User: The target is a bacterial polymerase nucleotidyl transferase domain-containing protein.

Target sequence: MSRQQQMRLQIAAAAARLMAQDGIDDFALAKRKAARQLGVGATQALPGNDEIEEQLRAYQGLYQAQEQRERLRDLRMQAVTMMKEIGAYRPYLTGQVLSGIAGRYGDIDLQVFTDDAKSLELLFLNSGIGYSVTEQRRWIGGEARSITVLSVDWMGTRANISILGAKHERAALKNSASGRVMERAALPAVELLVASGE

Starting nanobody, numbered sequentially: QVQLQESGGGLVQAGGSLRLSCAASGRIDDDDILAWFRQTPGKEREFVAAILPNGWRRLYADSVKGRLTISRGNAKNTVSLQMNVLKPDDTAVYYCAAFPDYGPDYLDYWGQGTQVTVSS

Structure prediction before any mutation:
């Protein structure tokens, strides 16, 4: 392993510790703070988010396994309930609750592929569930696109629902760089994650 | 559309091993969840092991972790469950299942089941 590869690994491990101990949810912030703490130069290649996620999982398995497992299971159970409530929209779980790297105050991140965002907003309005709407830019299929995000305070947890056009459902699934790492999961897979205790 | 048939069950002494196989009549989609469940009389069917779509993860119930291994034979439309260090509590009918990750446009497929009996 080269010295540059060793330093990149050290930065990833330090970033993972910051995320686990200090509750930092932002990978970019964690890696920059870790690099600064290690005193590395501006030319040092920083680790990717997947490298930091690997280190965070190892850290959590060693030092926080029981508490983190219980917290993660609770969040995934809440996600199952949320996904059932909006089941007509075929929601997918994403983010840290899916990957198993949820911070102390982590949100549940969902994706919905529909051209009828208004019907989903009406569902929350008619249920008396408070929500807010923002627009965010995302890279989808090699293009930056504006998407609607609903932020919902739901069952005591913040849920962020990204609403993408129906035509993007299959394209987003096939754009994974590794082909073996799934960035999203439908309800049946999340239910099995809960049942397995992962 | 797809029919599943389990094989490999039988009687085994505690501590022994069995390998269950499940053959599909057609191609199993890479997007399907492949799973094994088991059931004892008078109880609900319980989860044992699964392969998530595209081999993303392999999941196991806590009671079987480290002893059972699920695997997929892509070329033969088969899924297998290697069962080691068997205990009397593992006695059950084992069912193979294939079902979609999403959507009511897909049907769940279940096998007929194969009996596994572990004697003390």
């Amino acid at each position: 392993m080269s010295r540059q590869q060793q330093m990149r690994l050290q930065i990833a491990a330090a970033a993972a510790r910051l995320m686990a101990q200090d509750g930092i949810d932002d990978f970019a912030l964690a890696k920059r703070k870790a690099a600064r703490q290690l005193g590395v130069g501006a030319t040092q290649a920083l680790p990717g988010n997947d490298e930091i996620e690997e280190q965070l999982r190892a850290y959590q398995g060693l030092y926080q396994a029981q508490e983190q497992r219980e917290r993660l299971r609770d969040l995934r159970m809440q996600a199952v309930t949320m996904m059932k409530e909006i089941g007509a929209y075929r929601p997918y779980l994403t983010g840290q609750v899916l990957s198993g790297i949820a911070g102390r105050y982590g949100d549940i991140d969902l994706q919905v592929f529909t051209d009828d965002a208004k019907s989903l907003e009406l569902l929350f309005l008619n249920s008396g569930i408070g929500y807010s709407v923002t627009e965010q830019r995302r890279w989808i299929g090699g293009e930056a696109r504006s998407i609607t995000v609903l932020s919902v305070d739901w069952m005591g947890t913040r849920a962020n629902i990204s609403i993408l056009g129906a035509k993007h459902e299959r394209a987003a699934l096939k754009n994974s760089a590794s082909g073996r790492v799934m960035e999203r999961a439908a309800l049946p897979a999340v239910e099995l994650l809960v049942a397995s205790g992962e | 559309q797809v029919q599943l048939q389990e094989s490999g069950g039988g009687l085994v002494q505690a501590g022994g091993s069995l390998r269950l196989s499940c053959a599909a009549s057609g191609r199993i989609d890479d997007d399907d969840i492949l799973a094994w469940f088991r059931q004892t009389p008078g109880k609900e069917r319980e989860f044992v092991a699964a392969i998530l779509p595209n081999g993303w993860r392999r999941l196991y119930a806590d009671s079987v972790k480290g002893r059972l291994t699920i695997s997929r034979g892509n070329a033969k439309n088969t899924v297998s469950l290697q069962m080691n260090v068997l205990k009397p509590d593992d006695t059950a009918v084992y069912y193979c299942a294939a079902f979609p990750d999403y959507g009511p446009d897909y049907l769940d497929y279940w096998g007929q089941g194969t009996q596994v009996t572990v004697s003390s």

Structures and outcomes alike are computed, not measured in experiments.

The first step makes G55Q and L59K in the nanobody's CDR2. What happens?

Model: Computed binding drops sharply, and no reliable pose emerges. G55 has no lasting target contact, but L59 lies against the target's L192, L193, S196 and E198. Lysine may suit that partly hydrophobic patch badly, though either change could be responsible.

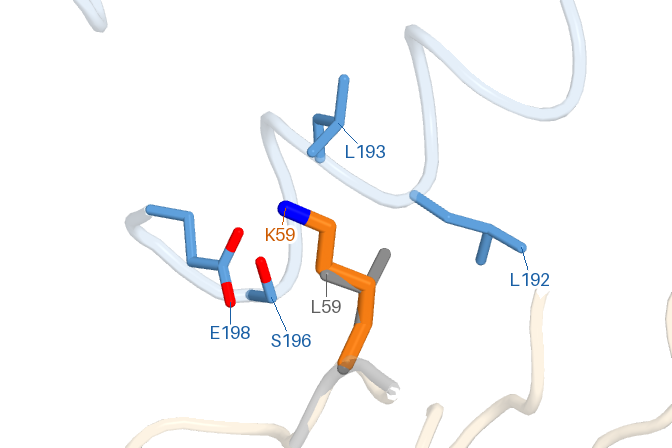
L59K near target L192, L193, S196 and E198, with the old side chain gray, the new one orange and target residues blue. In every panel, a dashed line is a polar contact in that particular model; only those that persist from model to model count as bonds in the text.

User: And L59Q alone?

Model: It ranks far worse, again without a dependable pose. A neutral polar side chain is enough to do harm, which suggests that the target's leucines need a hydrophobic partner.

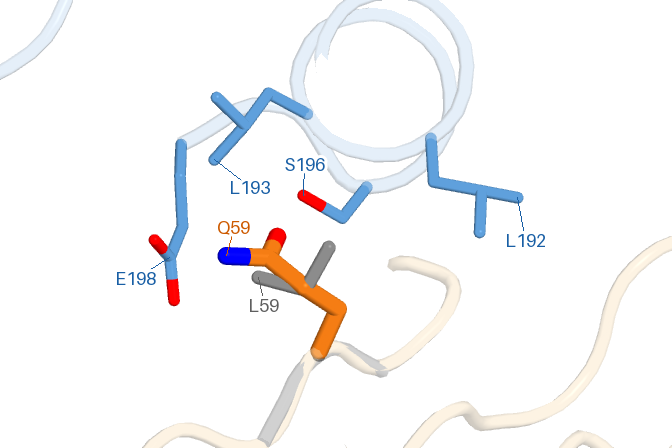
L59Q near target L192, L193, S196 and E198.

User: What about D101M in CDR3?

Model: This is a poorer predicted binder. D101 only grazes target A186, and methionine merely brushes M182, R184, A185 and A186. The pose shifts: binder F37, N54 and F99 gain contacts, but binder R57 loses its hydrogen bond to the target's S99 backbone and Y102 leaves target R90. Those losses may outweigh the gains.

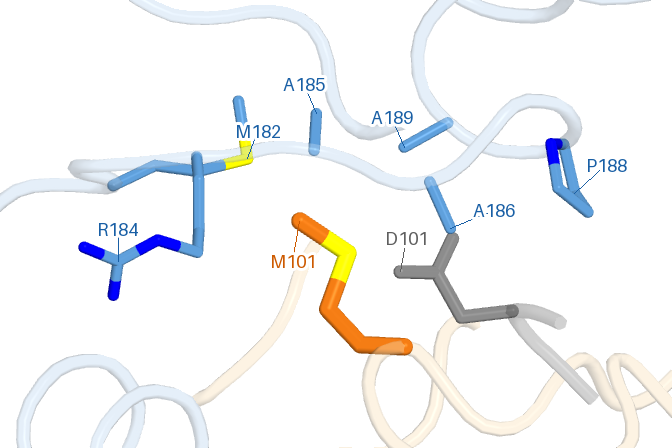
D101M near target M182, R184, A185 and A186.

User: F99I, also in CDR3?

Model: Computed binding goes up, and this becomes the template for further changes. Both side chains make only slight contact with target P188, so the contacts don't explain the gain.

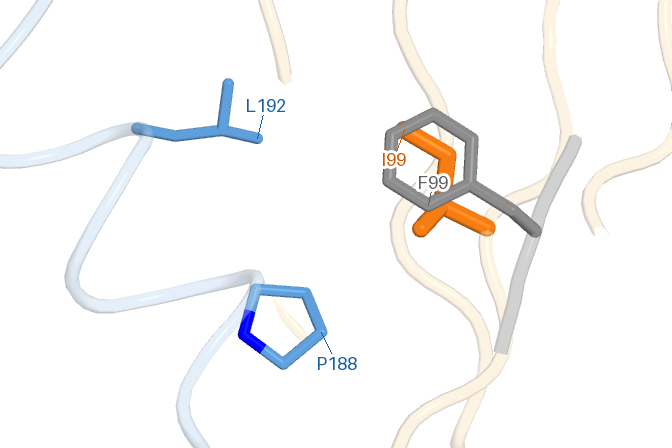
F99I near target P188 and L192.

User: How does A50Y in CDR2 fare?

Model: The nanobody is far less likely to bind, by the model, and cannot be placed with confidence. A50 just reaches target L192, and there is probably no room for a tyrosine ring.

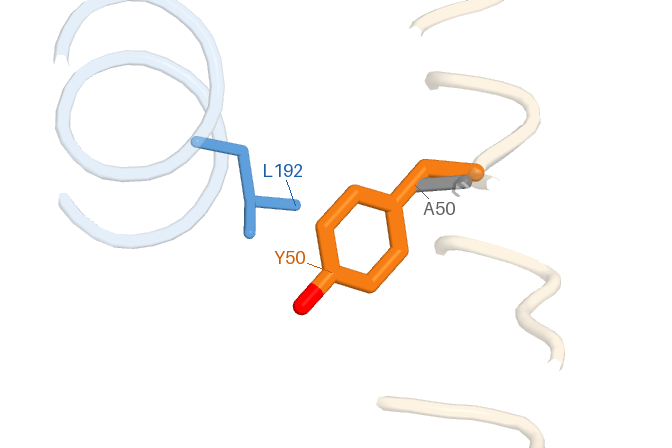
A50Y near target L192.

User: R58K with L59E?

Model: The pair ranks far worse, leaving no trustworthy pose. R58 only skims target E198, while L59 rests on L192, L193 and E198. Glutamate would bring negative charge beside both the leucines and E198, a plausible cause, although the changes aren't separated.

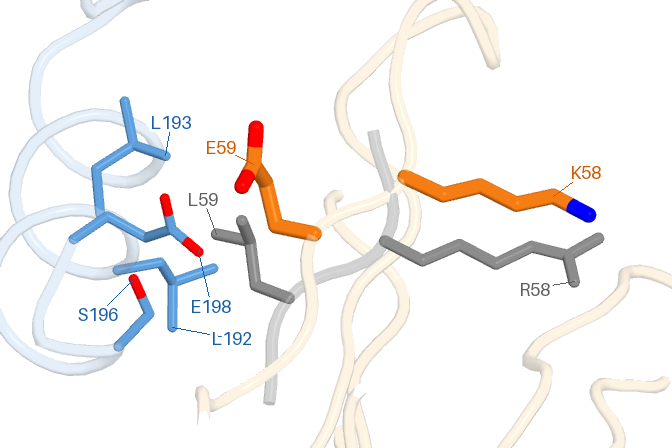
L59E and R58K near target L192, L193, S196 and E198.

User: And L59N?

Model: It is a much poorer predicted binder, with no settled pose. Asparagine is close to leucine in size, so polarity is the likely problem against the target's leucines, as with the other replacements here.

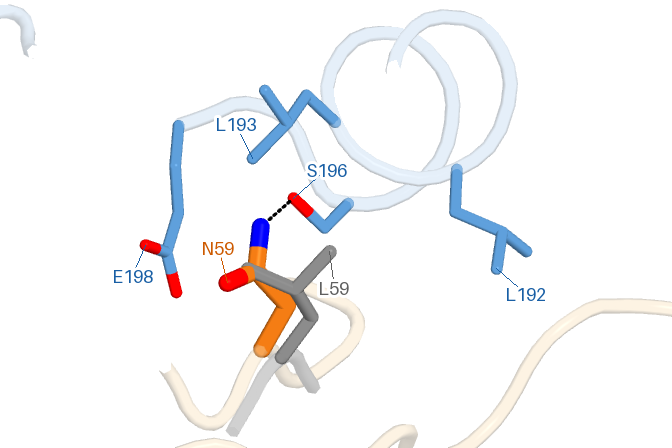
L59N near target L192, L193, S196 and E198.

User: What about D31A in CDR1 with N54Q in CDR2?

Model: Computed binding stays about level, and the template is unchanged. Alanine gives up D31's salt bridge to target R170, and neither residue at 54 holds a steady contact. That bridge seems dispensable in this pairing.

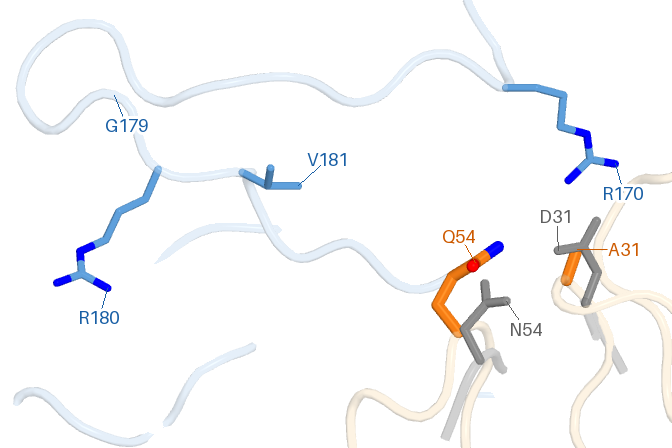
N54Q and D31A near target R170, G179, R180 and V181.

User: D32Y in CDR1 with Y102L in CDR3?

Model: Together they are predicted to stabilize the complex, and both enter the template. Position 32 has no stable target contact before or after. Y102 lies against target R90, P91, Y92, A186 and L187, hydrogen bonding to R90, P91 and L187, whereas leucine only brushes Y92 and A186.

Meanwhile, binder D101 settles against target A189 and gains hydrogen bonds to the backbone of A186 and A189. The smaller leucine may let the loop seat differently, but neither change can be credited alone.

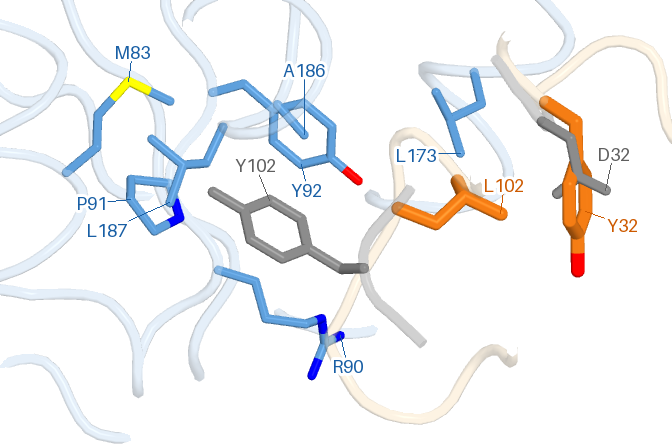
Y102L and D32Y near target R90, P91, Y92, A186 and L187.

User: What does D101T do?

Model: Computed binding falls steeply. Threonine contacts target M182 and A189 and makes a backbone-to-backbone hydrogen bond with A186, but aspartate's side-chain bonds to A186 and A189 are gone. A carboxylate probably suits this spot because it readily accepts hydrogen bonds from backbone NH groups.

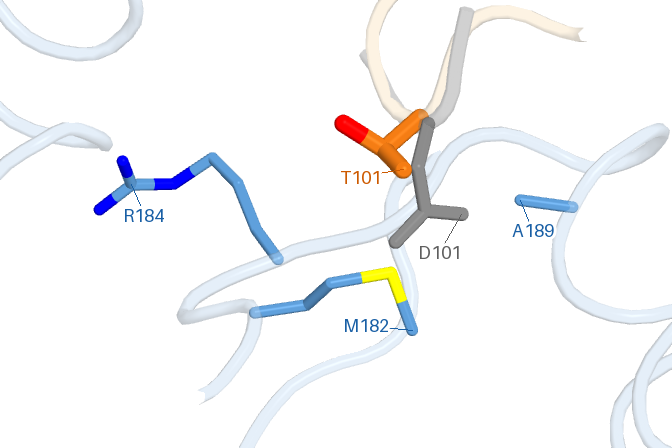
D101T near target M182, R184 and A189.

User: I33T in CDR1 with R57H in CDR2?

Model: This ranks far worse. I33 covers target P188, A189 and L192, while the smaller, polar threonine scarcely reaches the latter two. Binder R57, though near the like-charged target R76, hydrogen bonds to the S99 backbone and forms a salt bridge with E198. Histidine retains only E198, through packing and a hydrogen bond.

Binder D101 also trades its hold on target A189 for contact with A185, and Y106 gains a hydrogen bond to target R170. Either change could account for the decline.

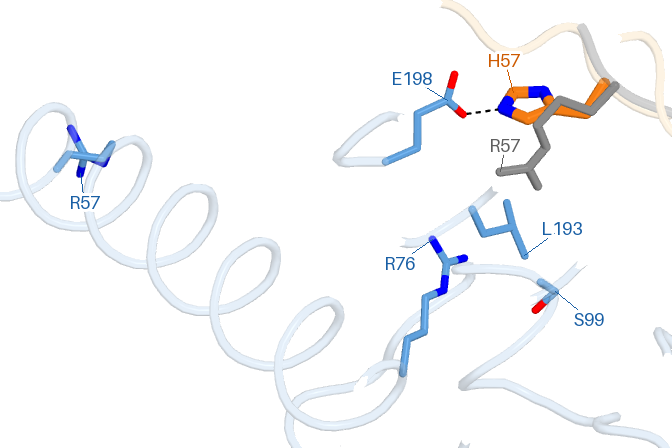
R57H near the target's R57, R76, S99, L193 and E198.

User: What if D101T comes with R58T?

Model: The design is less likely to bind, by the model. Position 58 stays at the fringe of target E198. T101 now hydrogen bonds through its backbone to target Y92, which apparently doesn't replace aspartate's grip on A186 and A189.

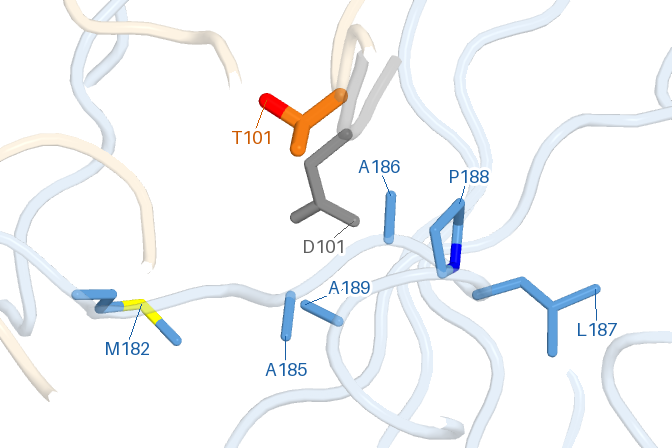
D101T near target M182, A185, A186 and A189.

User: And D101M on the current template?

Model: It is predicted to destabilize the complex greatly. Methionine lies against target M182 and A189 and bonds backbone to backbone with A186, but its side chain cannot reproduce aspartate's hydrogen bonds. The pose moves, bringing binder L102 onto target A177 while I33 leaves target P188 and L52 leaves A189. Added hydrophobic surface seems a poor substitute for the carboxylate.

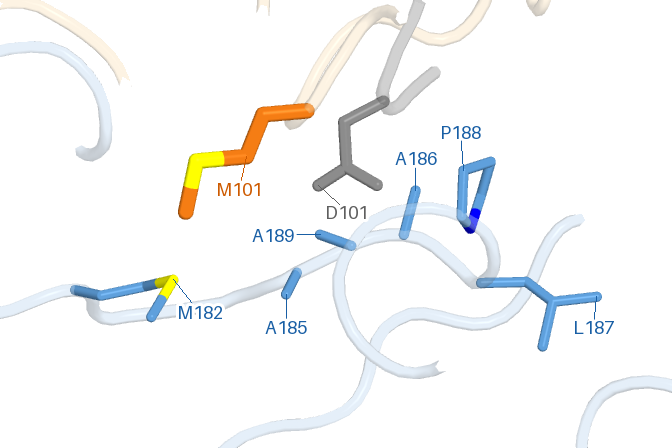
D101M near target M182, A185, A186 and A189.

User: How about I33D?

Model: Computed binding goes down a long way, and the model finds no convincing pose. Isoleucine sits on target P188, A189 and L192, where burying a charge would probably be costly.

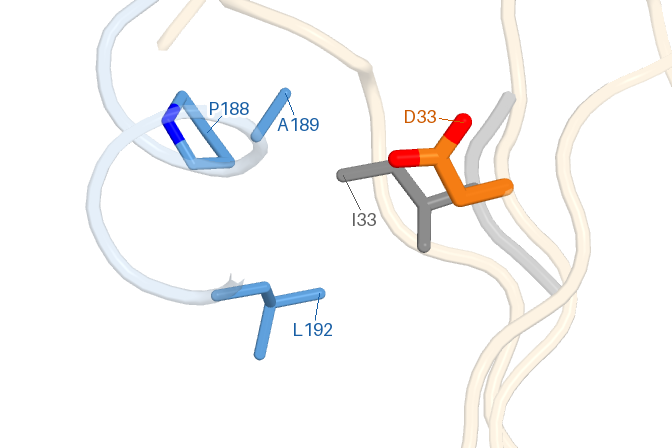
I33D near target P188, A189 and L192.

User: W56F with R58Y, both in CDR2?

Model: The result is a better predicted binder and becomes the template. W56 contacts target L98 and V181, while the smaller phenylalanine rests on V181 and E183. Tyrosine drops R58's faint contact with target E198 and makes no steady one of its own. Binder L102 also comes to lie against target R170. The smaller ring may fit better, but the gain belongs to the pair.

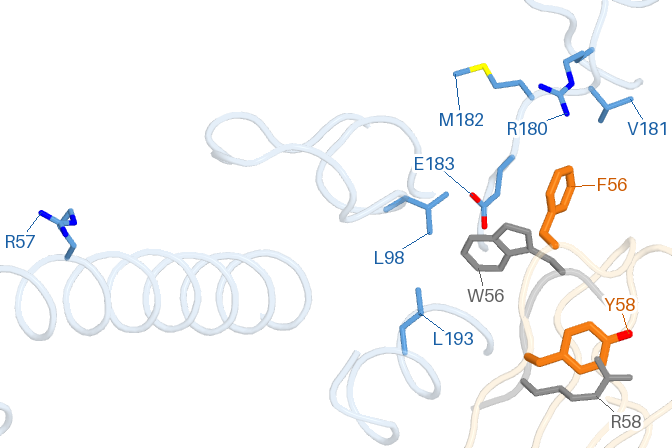
W56F and R58Y near target L98, V181, M182 and E183.

User: Which design is best overall, and what does this target want?

Model: That latest template, carrying D32Y, W56F, R58Y, F99I and Y102L, ranks far better than the start and has a confidently predicted interface.

Its sequence: QVQLQESGGGLVQAGGSLRLSCAASGRIDDDYILAWFRQTPGKEREFVAAILPNGFRYLYADSVKGRLTISRGNAKNTVSLQMNVLKPDDTAVYYCAAIPDLGPDYLDYWGQGTQVTVSS

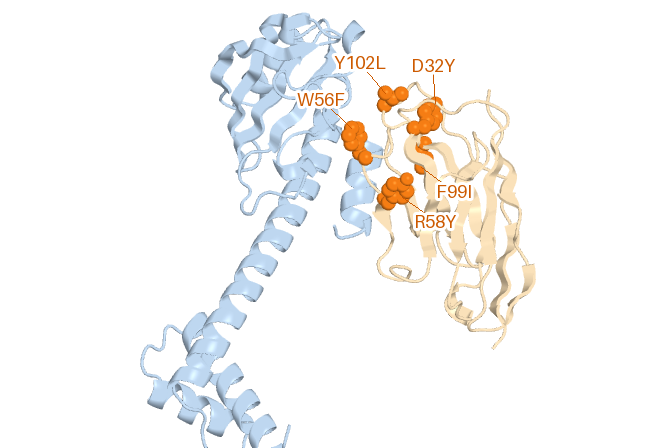
The final complex, with the target pale blue, the binder pale orange and side chains that differ from the start as orange spheres.

The predictions favor hydrophobic cover for the target's helical patch of P188, A189, L192 and L193. Binder I33 and L59 supply it, alongside F47 and L52, which no step changes. They also favor aspartate at binder 101, hydrogen bonding to the backbone of target A186 and A189, and isoleucine over phenylalanine at 99. Binder F56, on target V181 and E183, and L102, on target R170, are favored only as parts of paired changes.

Polar contacts surround this core. Binder R57 bonds to the backbone of target L98 and S99 and now forms its salt bridge with E183, while K65 reaches the target's S196 backbone. Binder D29 and D31 pair with target R170, and D105 with R90, though none of these is tested alone and D31 appears optional.

By these predictions, the things to avoid are polar or charged side chains at binder 33 and 59, a bulky ring at 50, and giving up the carboxylate at 101.